Design review of a minibinder against a DUF3151 protein

The target was a DUF3151 domain-containing protein from Corynebacterium.

Target sequence: MAEQIRHSRDLFGAEHPEVRLPQELASSIPAEGAAGAGTAQSRESLEAAVSENLKDSGAWAALAEVLLAEGQSVQAYACARTGYHRGLDALRGNGWRGTGPVPWDHEPNQGVLRAIGALVQTARALGEDDEVVRCLNLLHDCDPAAAPALGLDGSGKKADSKPISEPGATPPAES

Starting binder sequence: MLSEEEIREIFEKAADNPWALDLLLVIFLMYRPPEEGKSSEEGDLEILRLWREVYRKHAKERGWF

Predicted starting complex, target first:
């Protein structure tokens, strides 16, 4: 299913190209962990940002983070996934083959890395543990510095978040 | 109001690639009208379930993640 992400070992350079996205793909929304960390944006502002550029993975990630903080975990998850897939398309369009370095310190890469981090957080909120593990591994494969820069701990929680024991374990209310 | 079957069919039509399917999930979650006797969270989970059925089918066939 997701084996394309971890295709081969690092001994084959052509299979693990480093990707540095071009500057025009830098997000309109700076990541909070970047040097000179950005200011929090309103939900309305972020909805406008994604509407103006549906490929802006950092804007999708920022929207997911705001929605998650508001308790809208399912909406946040959908936004994180959108940013994630748009970001992966951008990586693939620039030589990424499913694995290899995507350096965090290169600003245009921060949007997709933030979207992967948002997917970790939102998948965890929904109890999607396999997705959490897969996305944490992907983020680490891209750059081991990315999760710390995004403020994520090893479990995929924001370092500053309150402990939340399994509130999403409610069975479906389907009748 | 769209039925579950109609929503599923709309998701199926968008299943050419994963980001289009994700975006359609956003649209249904954030812009659907509220339903009487059902919390917004309950409605979100029902939409998510339908989306997951379509997503998992196509992800398996095409290697999405």
């Amino acid at each position: 299913m997701a084996e394309q992400i971890r295709h081969s070992r690092d001994l084959f350079g052509a299979e693990h190209p480093e990707v540095r996205l071009p500057q025009e793909l830098a997000s309109s929304i700076p990541a909070e962990g970047a040097a000179g960390a950005g200011t929090a944006q309103s939900r309305e502002s972020l909805e406008a940002a994604v509407s103006e550029n549906l490929k802006d993975s950092g804007a999708w990630a920022a929207l997911a983070e705001v929605l998650l903080a508001e308790g809208q975990s399912v909406q946040a998850y959908a936004c994180a996934r959108t940013g994630y897939h748009r970001g992966l398309d951008a990586l693939r369009g620039n030589g990424w083959r499913g694995t290899g370095p995507v350096p965090w310190d290169h600003e245009p890469n921060q949007g997709v890395l933030r979207a992967i981090g948002a997917l970790v957080q939102t998948a965890r909120a929904l109890g999607e543990d396999d997705e959490v593990v897969r996305c944490l591994n992907l983020l680490h494969d891209c750059d081991p510095a990315a999760a710390p820069a995004l403020g994520l701990d090893g479990s995929g929680k924001k370092a500053d978040s309150k402990p939340i024991s399994e509130p999403g374990a409610t069975p479906p209310a389907e009748s | 109001m769209l039925s579950e079957e109609e929503i599923r069919e709309i998701f199926e039509k968008a299943a050419d690639n994963p980001w289009a399917l994700d975006l359609l999930l956003v649209i249904f979650l954030m812009y659907r009208p509220p339903e009487e006797g059902k919390s917004s969270e309950e409605g979100d989970l029902e939409i998510l379930r339908l989306w997951r059925e379509v997503y998992r089918k196509h992800a398996k066939e095409r290697g999405w993640f």

All structures and binding outcomes described here were computed, not measured.

The first candidate swapped the binder's Met30 to Gln, in helix 2, and came out about level in the prediction with the starting design, which remained the baseline. Methionine had rested against the target's Glu47, Leu67 and Gln75, whereas glutamine found no lasting partner. Elsewhere, binder Asp22 lost its salt bridge to target Arg81, and binder Tyr55 left Arg81 to hydrogen-bond with target His85. The methionine's contacts appeared dispensable in this setting.

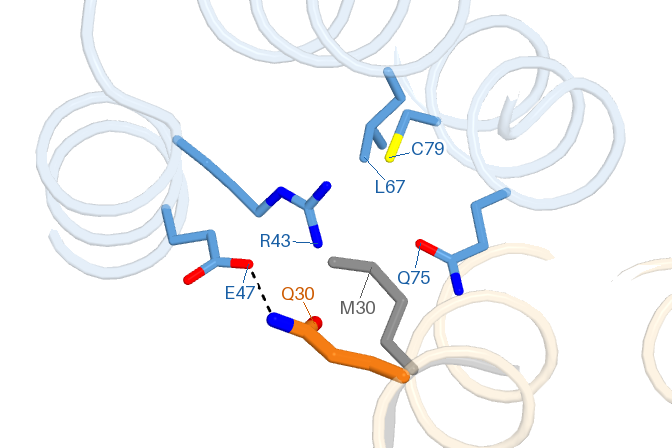
Met30 to Gln, with the old side chain in gray, the new one in orange, and target residues including Glu47, Leu67 and Gln75 in blue. In every panel, a dashed line is a polar contact in that particular model; the description keeps to bonds found in a majority of the models.

Swapping Trp51 to Thr, in the binder's helix 3, gave a candidate expected to be a far weaker binder. The indole had lain against target Tyr77 and Arg81, and without it no reliable bound arrangement emerged. Threonine was probably too short to reach either residue.

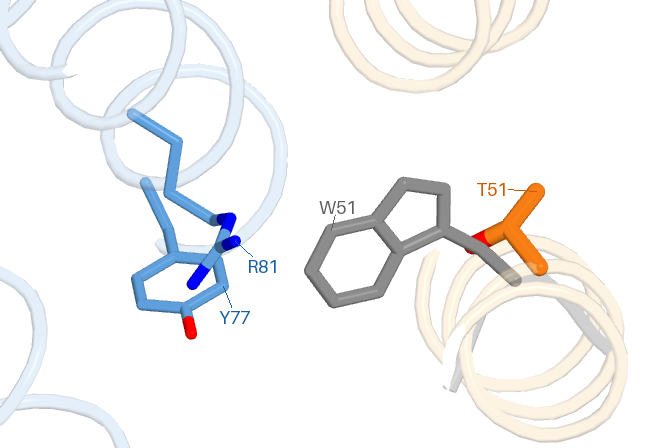
Trp51 to Thr, beside target Tyr77 and Arg81.

The next candidate combined Glu4 to Ile, in helix 1, with Glu36 to Lys, in a loop, and came out behind in the prediction. Neither binder position touched the target consistently before or after. Binder Trp51 lost target Tyr77 and binder Phe65 lost target Arg134, while packing was gained at target His85 and Val74. These indirect shifts did not clearly explain the result, and neither swap could be singled out.

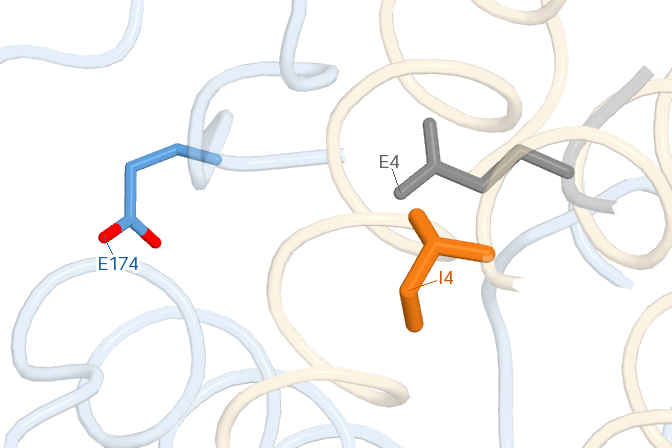
Glu4 to Ile, shown with target Glu174.

Glu4 to Tyr, made alone, was also expected to give a weaker binder than the baseline. Like the glutamate, the tyrosine formed no persistent contact, and the only loss was binder Phe65 against target Arg134. The contacts left the cause unclear.

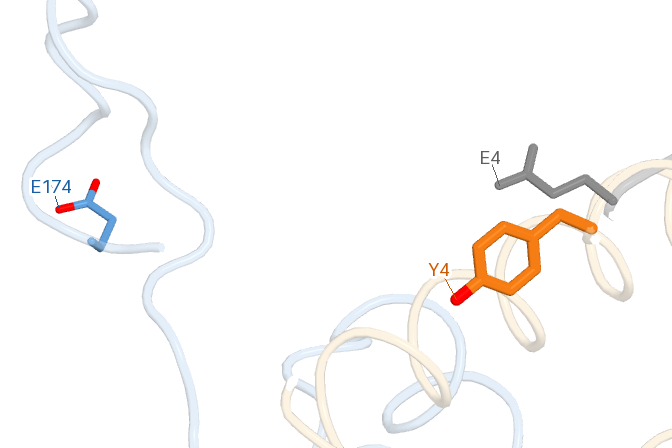
Glu4 to Tyr, shown with target Glu174.

Pairing Glu4 to Ile with Asp22 to His, in helix 2, put the candidate far behind in the prediction. Binder Asp22 had sat against target Arg81 and Thr82, forming a salt bridge with Arg81 and a hydrogen bond with target His85. The variant could not be placed on the target with confidence. Replacing a small carboxylate with a bulkier, largely neutral ring was a plausible cause, although the swap at position 4 may have contributed.

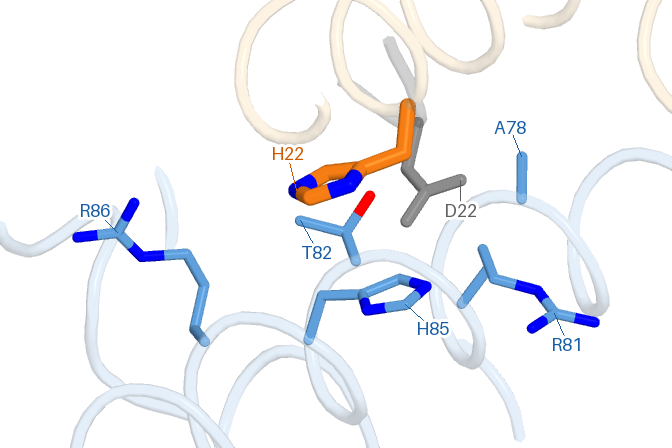
Asp22 to His, among target residues including Arg81, Thr82 and His85.

A candidate carrying Leu29 to Trp, in helix 2, and Gly63 to Gln, in the terminal loop, was expected to be a much weaker binder. Leu29 had fitted against target Val74 and Gln75, with a backbone hydrogen bond to the latter, while Gly63 had no regular partner. The modelled complex became uncertain. Tryptophan may have crowded the site, or the loop may have needed glycine's flexibility, and the pair did not separate these possibilities.

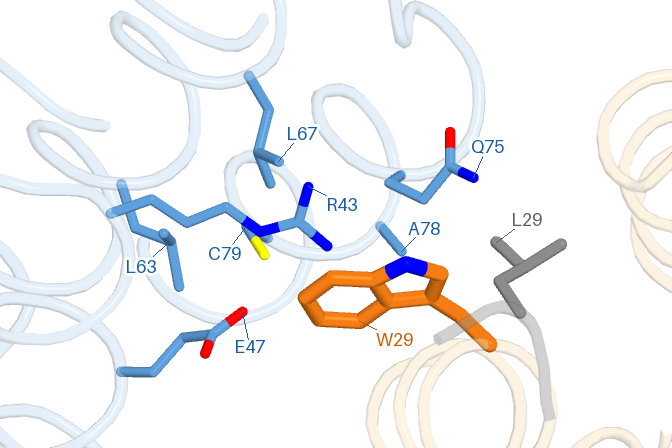
Leu29 to Trp, with nearby target residues including Leu67, Gln75 and Ala78.

With Tyr55 to Lys, in helix 3, the binder came out far behind in the prediction. Tyrosine had both leaned on target Arg81 and hydrogen-bonded to it. Lysine instead brought a positive charge close to that arginine, suggesting that repulsion had replaced a favorable contact. New packing between binder Leu45 and target Val74 did not make up the difference.

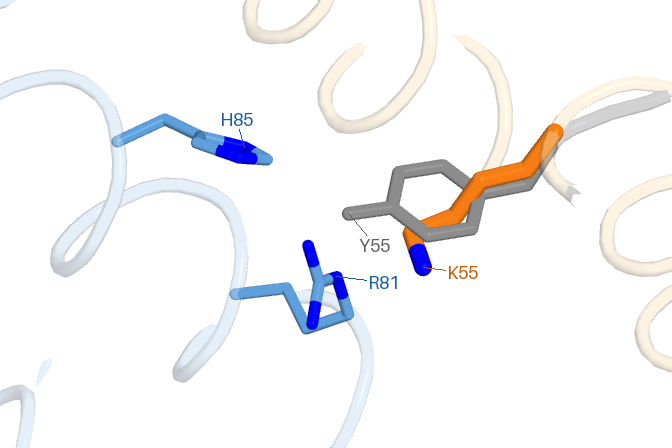
Tyr55 to Lys, beside target Arg81 and His85.

Two swaps in helix 2, Leu23 to Ile and Val26 to Ser, together produced a candidate expected to be a far weaker binder. Ile23 kept the leucine's contact with target Trp60 and added target Leu54. Val26 had nestled among target Trp60, Ala78 and Cys79, but serine only grazed the last two. Binder Asp22 also lost its salt bridge, and binder Met30 slipped off target Glu47 and Gln75. A small polar group in a nonpolar patch seemed the likelier problem, though neither swap was tried alone.

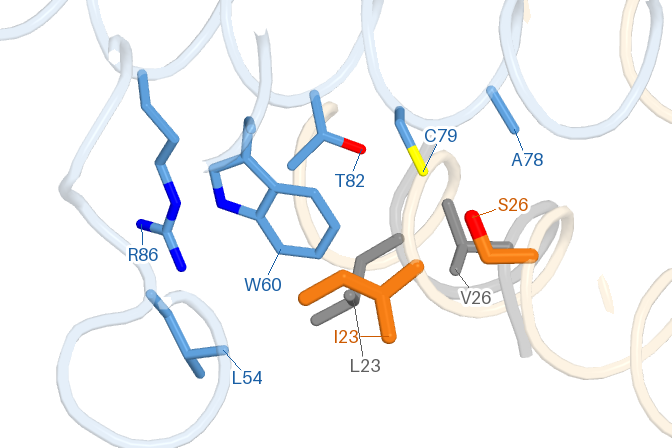
Val26 to Ser and Leu23 to Ile, with target residues including Leu54, Trp60, Ala78 and Cys79.

Leu48 to Asp, in helix 3, fell far behind the baseline in the prediction. The leucine had covered target Val74 and Tyr77, and the aspartate variant had no dependable placement. Burying a carboxylate against these side chains would strip away its water with little in return, which probably accounted for the drop.

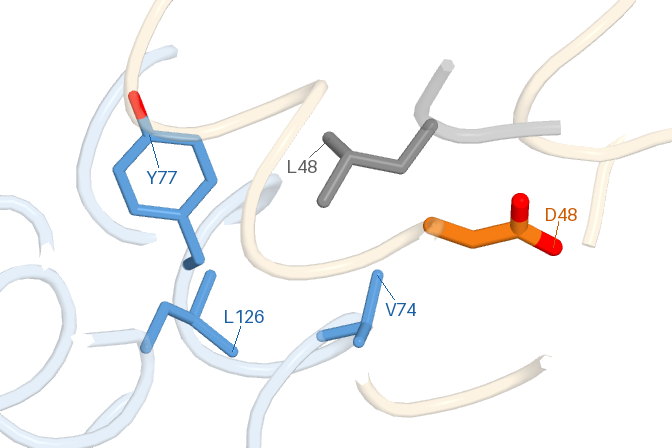
Leu48 to Asp, with the variant overlaid on the earlier design's pose near target Val74, Tyr77 and Leu126.

The candidate with Trp19 to Tyr, in helix 2, was expected to be a weaker binder. Tyrosine preserved the tryptophan's packing against target Arg86 and added contact with target Asp89, including a hydrogen bond. However, binder Leu23 came away from target Trp60. The new polar contact may have been worth less than the larger ring and the lost nonpolar packing.

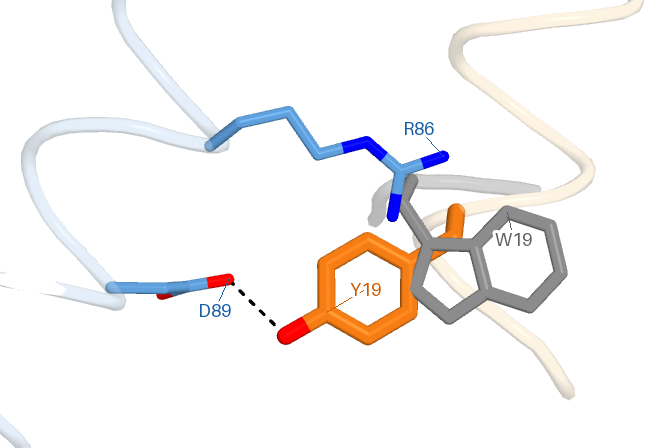
Trp19 to Tyr, with the old binder overlaid on the new pose beside target Arg86 and Asp89.

Met30 to Ala put the binder behind in the prediction. Alanine kept none of the methionine's contacts with target Glu47, Leu67 and Gln75, and neighboring binder Leu29 lost its backbone hydrogen bond to Gln75. Glutamine had given up the same packing without a clear penalty, so the difference may have lain in that hydrogen bond or in the gap left by so small a side chain.

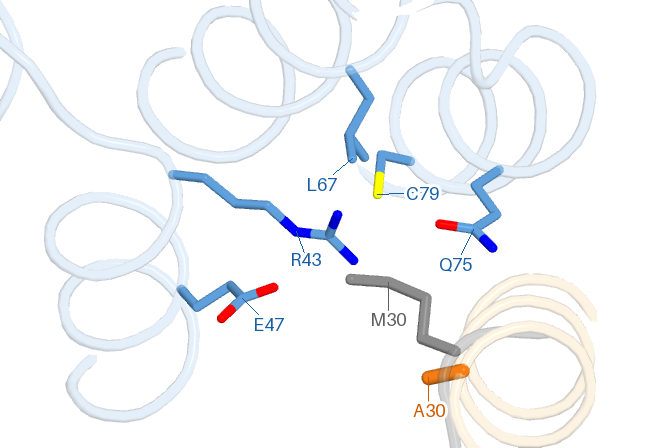
Met30 to Ala, with target residues including Glu47, Leu67 and Gln75.

Changing the binder's Tyr55 to Arg left it far behind in the prediction. The tyrosine that had packed and hydrogen-bonded with target Arg81 was gone, and no convincing complex was found. Together with the lysine result, this suggested that a positive side chain was poorly tolerated so near that arginine.

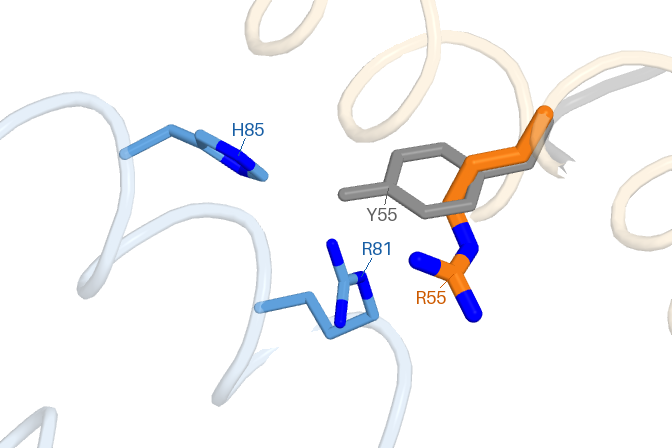
Tyr55 to Arg, beside target Arg81 and His85.

With Trp51 to Tyr, the candidate came out ahead in the prediction and became the new baseline. Where tryptophan had lain against target Tyr77 and Arg81, tyrosine formed a hydrogen bond to Arg81. Binder Tyr55 also gained a hydrogen bond to target His85, while binder Phe65 left target Arg134. Unlike threonine, tyrosine was apparently long enough to deliver a hydroxyl to the arginine while retaining aromatic bulk. Tyr51 was carried forward.

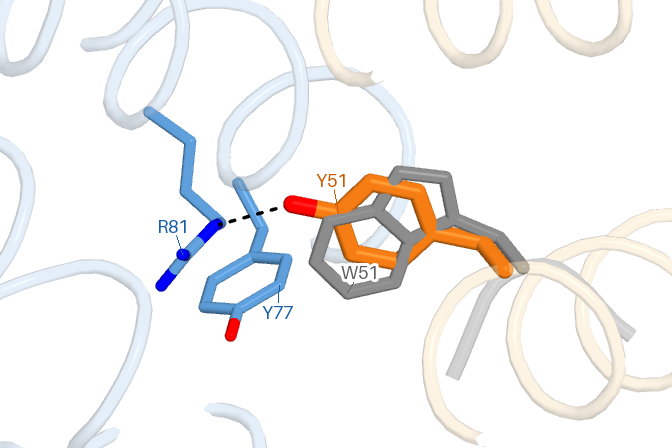
Trp51 to Tyr, beside target Tyr77 and Arg81.

Combining Tyr31 to Leu, in helix 2, with Phe65 to Trp, at the binder's C terminus, left the prediction essentially unchanged, and neither swap was kept. Tyr31 had only brushed target Glu47, and leucine found no regular partner. Phe65 had rested on target Leu88 and Arg92 in this baseline, and tryptophan kept Leu88 while trading Arg92 for target Tyr84 and Leu138. Either the added nonpolar contact counted for little or the two swaps offset each other.

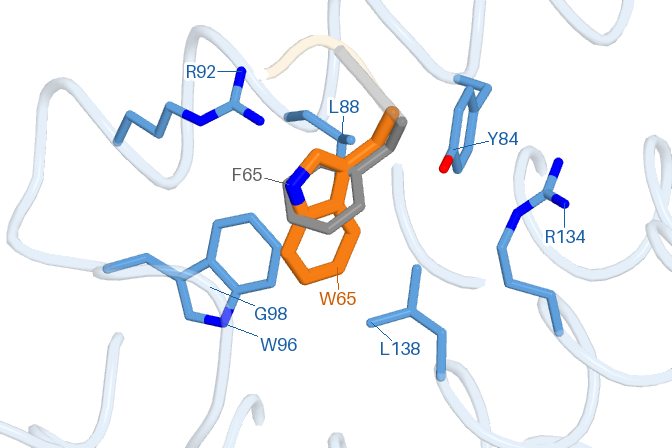
Phe65 to Trp, among target residues including Tyr84, Leu88, Arg92 and Leu138.

A candidate with Asp44 to Asn and Arg52 to Thr, both in helix 3, was expected to be a weaker binder. Asparagine touched target Val74 just as aspartate had. Arg52 had packed against target Glu128 and formed a salt bridge with it, and threonine kept neither interaction. Binder Tyr31 gained a hydrogen bond to target Glu47. The lost charge pair was the likelier cause of the decline, although it was not tested separately.

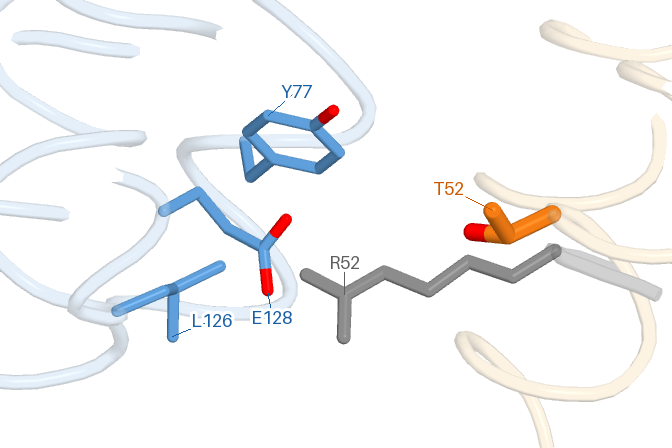
Arg52 to Thr, near target Tyr77, Leu126 and Glu128.

Asp44 to Asn, this time paired with Phe65 to Pro, came out ahead in the prediction, and both swaps joined Tyr51 in the baseline. Asn44 again held the contact with target Val74. Proline stayed against target Leu88 but lacked the phenylalanine's contact with target Arg92. With no new interaction, the contacts did not explain the gain, and it could not be assigned to either swap.

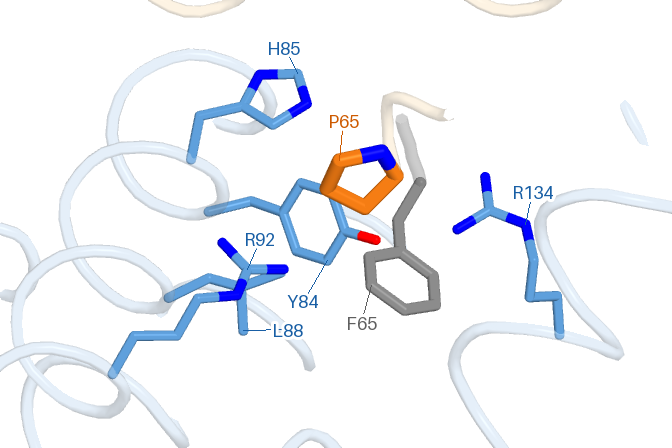
Phe65 to Pro, among target residues including Tyr84, Leu88 and Arg92.

Swapping Asp22 to Lys was expected to give a far weaker binder. In this baseline the aspartate sat among target Arg81, Thr82 and His85 and hydrogen-bonded to the histidine. The lysine variant, like the earlier one with histidine here, yielded no trustworthy complex. The site seemed to suit a small hydrogen-bond acceptor, and lysine probably added repulsion from Arg81 to a poor fit.

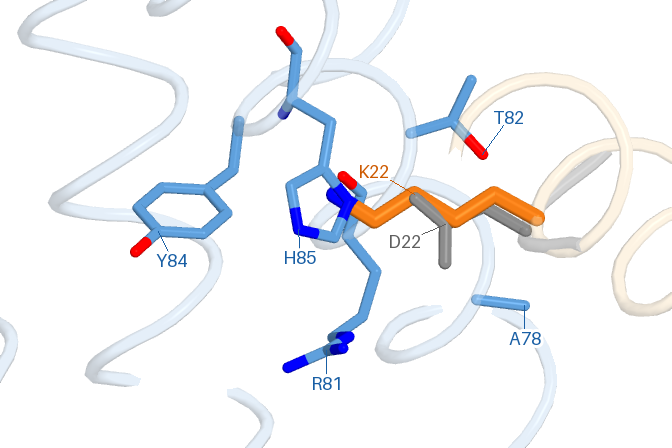
Asp22 to Lys, with the variant overlaid on the earlier design's pose near target residues including Arg81, Thr82 and His85.

Pro18 to Ile, in helix 2, came out behind in the prediction. Both side chains touched target His85, but with isoleucine present, binder Tyr55 lost its packing and hydrogen bond there, and binder Val26 parted from target Cys79. Contacts gained elsewhere with target Gln75, Arg81 and Tyr84 did not compensate. Proline's rigid ring may have helped set the helix in a favorable position.

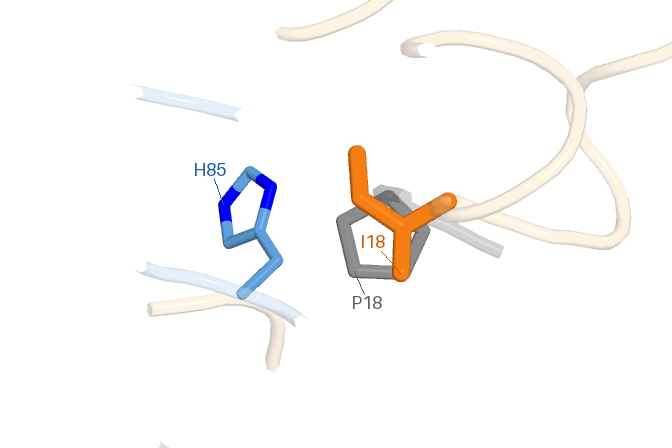
Pro18 to Ile, beside target His85.

The best design overall carried Asp44 to Asn, Trp51 to Tyr and Phe65 to Pro. It came out far ahead of the starting design in the prediction, with a confidently modelled interface.

Final binder sequence: MLSEEEIREIFEKAADNPWALDLLLVIFLMYRPPEEGKSSEEGNLEILRLYREVYRKHAKERGWP

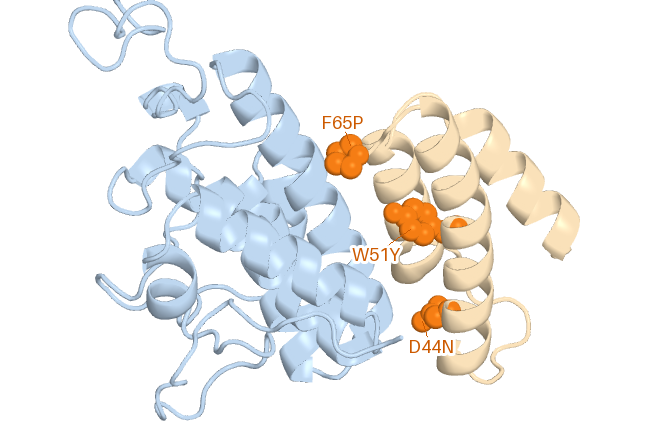
The final complex, with the target in pale blue, the binder in pale orange, and the swapped side chains Asn44, Tyr51 and Pro65 as orange spheres.

The predictions favored a binder that laid helices 2 and 3 along the target's helical surface from Val74 to Arg86. Around target Arg81 and His85, they favored a small acidic side chain at binder position 22 and hydrogen-bonding tyrosines at 51 and 55. Over target Trp60, Val74, Tyr77, Ala78 and Cys79, they favored medium-sized nonpolar side chains, supplied by binder Leu23, Leu25, Val26, Leu29 and Leu48, although only Leu48 was varied alone. Binder Pro18, Trp19 and the Arg52 that paired with target Glu128 also appeared worth keeping. Position 30 tolerated glutamine, and position 65 did not need an aromatic ring.

The single swaps that the predictions most disfavored were a positive charge at binder position 22 or 55, a carboxylate at 48 and a short side chain at 51, with alanine at 30 a lesser liability. Histidine at 22, serine at 26 and tryptophan at 29 also looked best avoided, though each was seen only alongside another swap. Every candidate that replaced binder Glu4 fell behind too, so even a position without a lasting target contact could not be assumed free to change.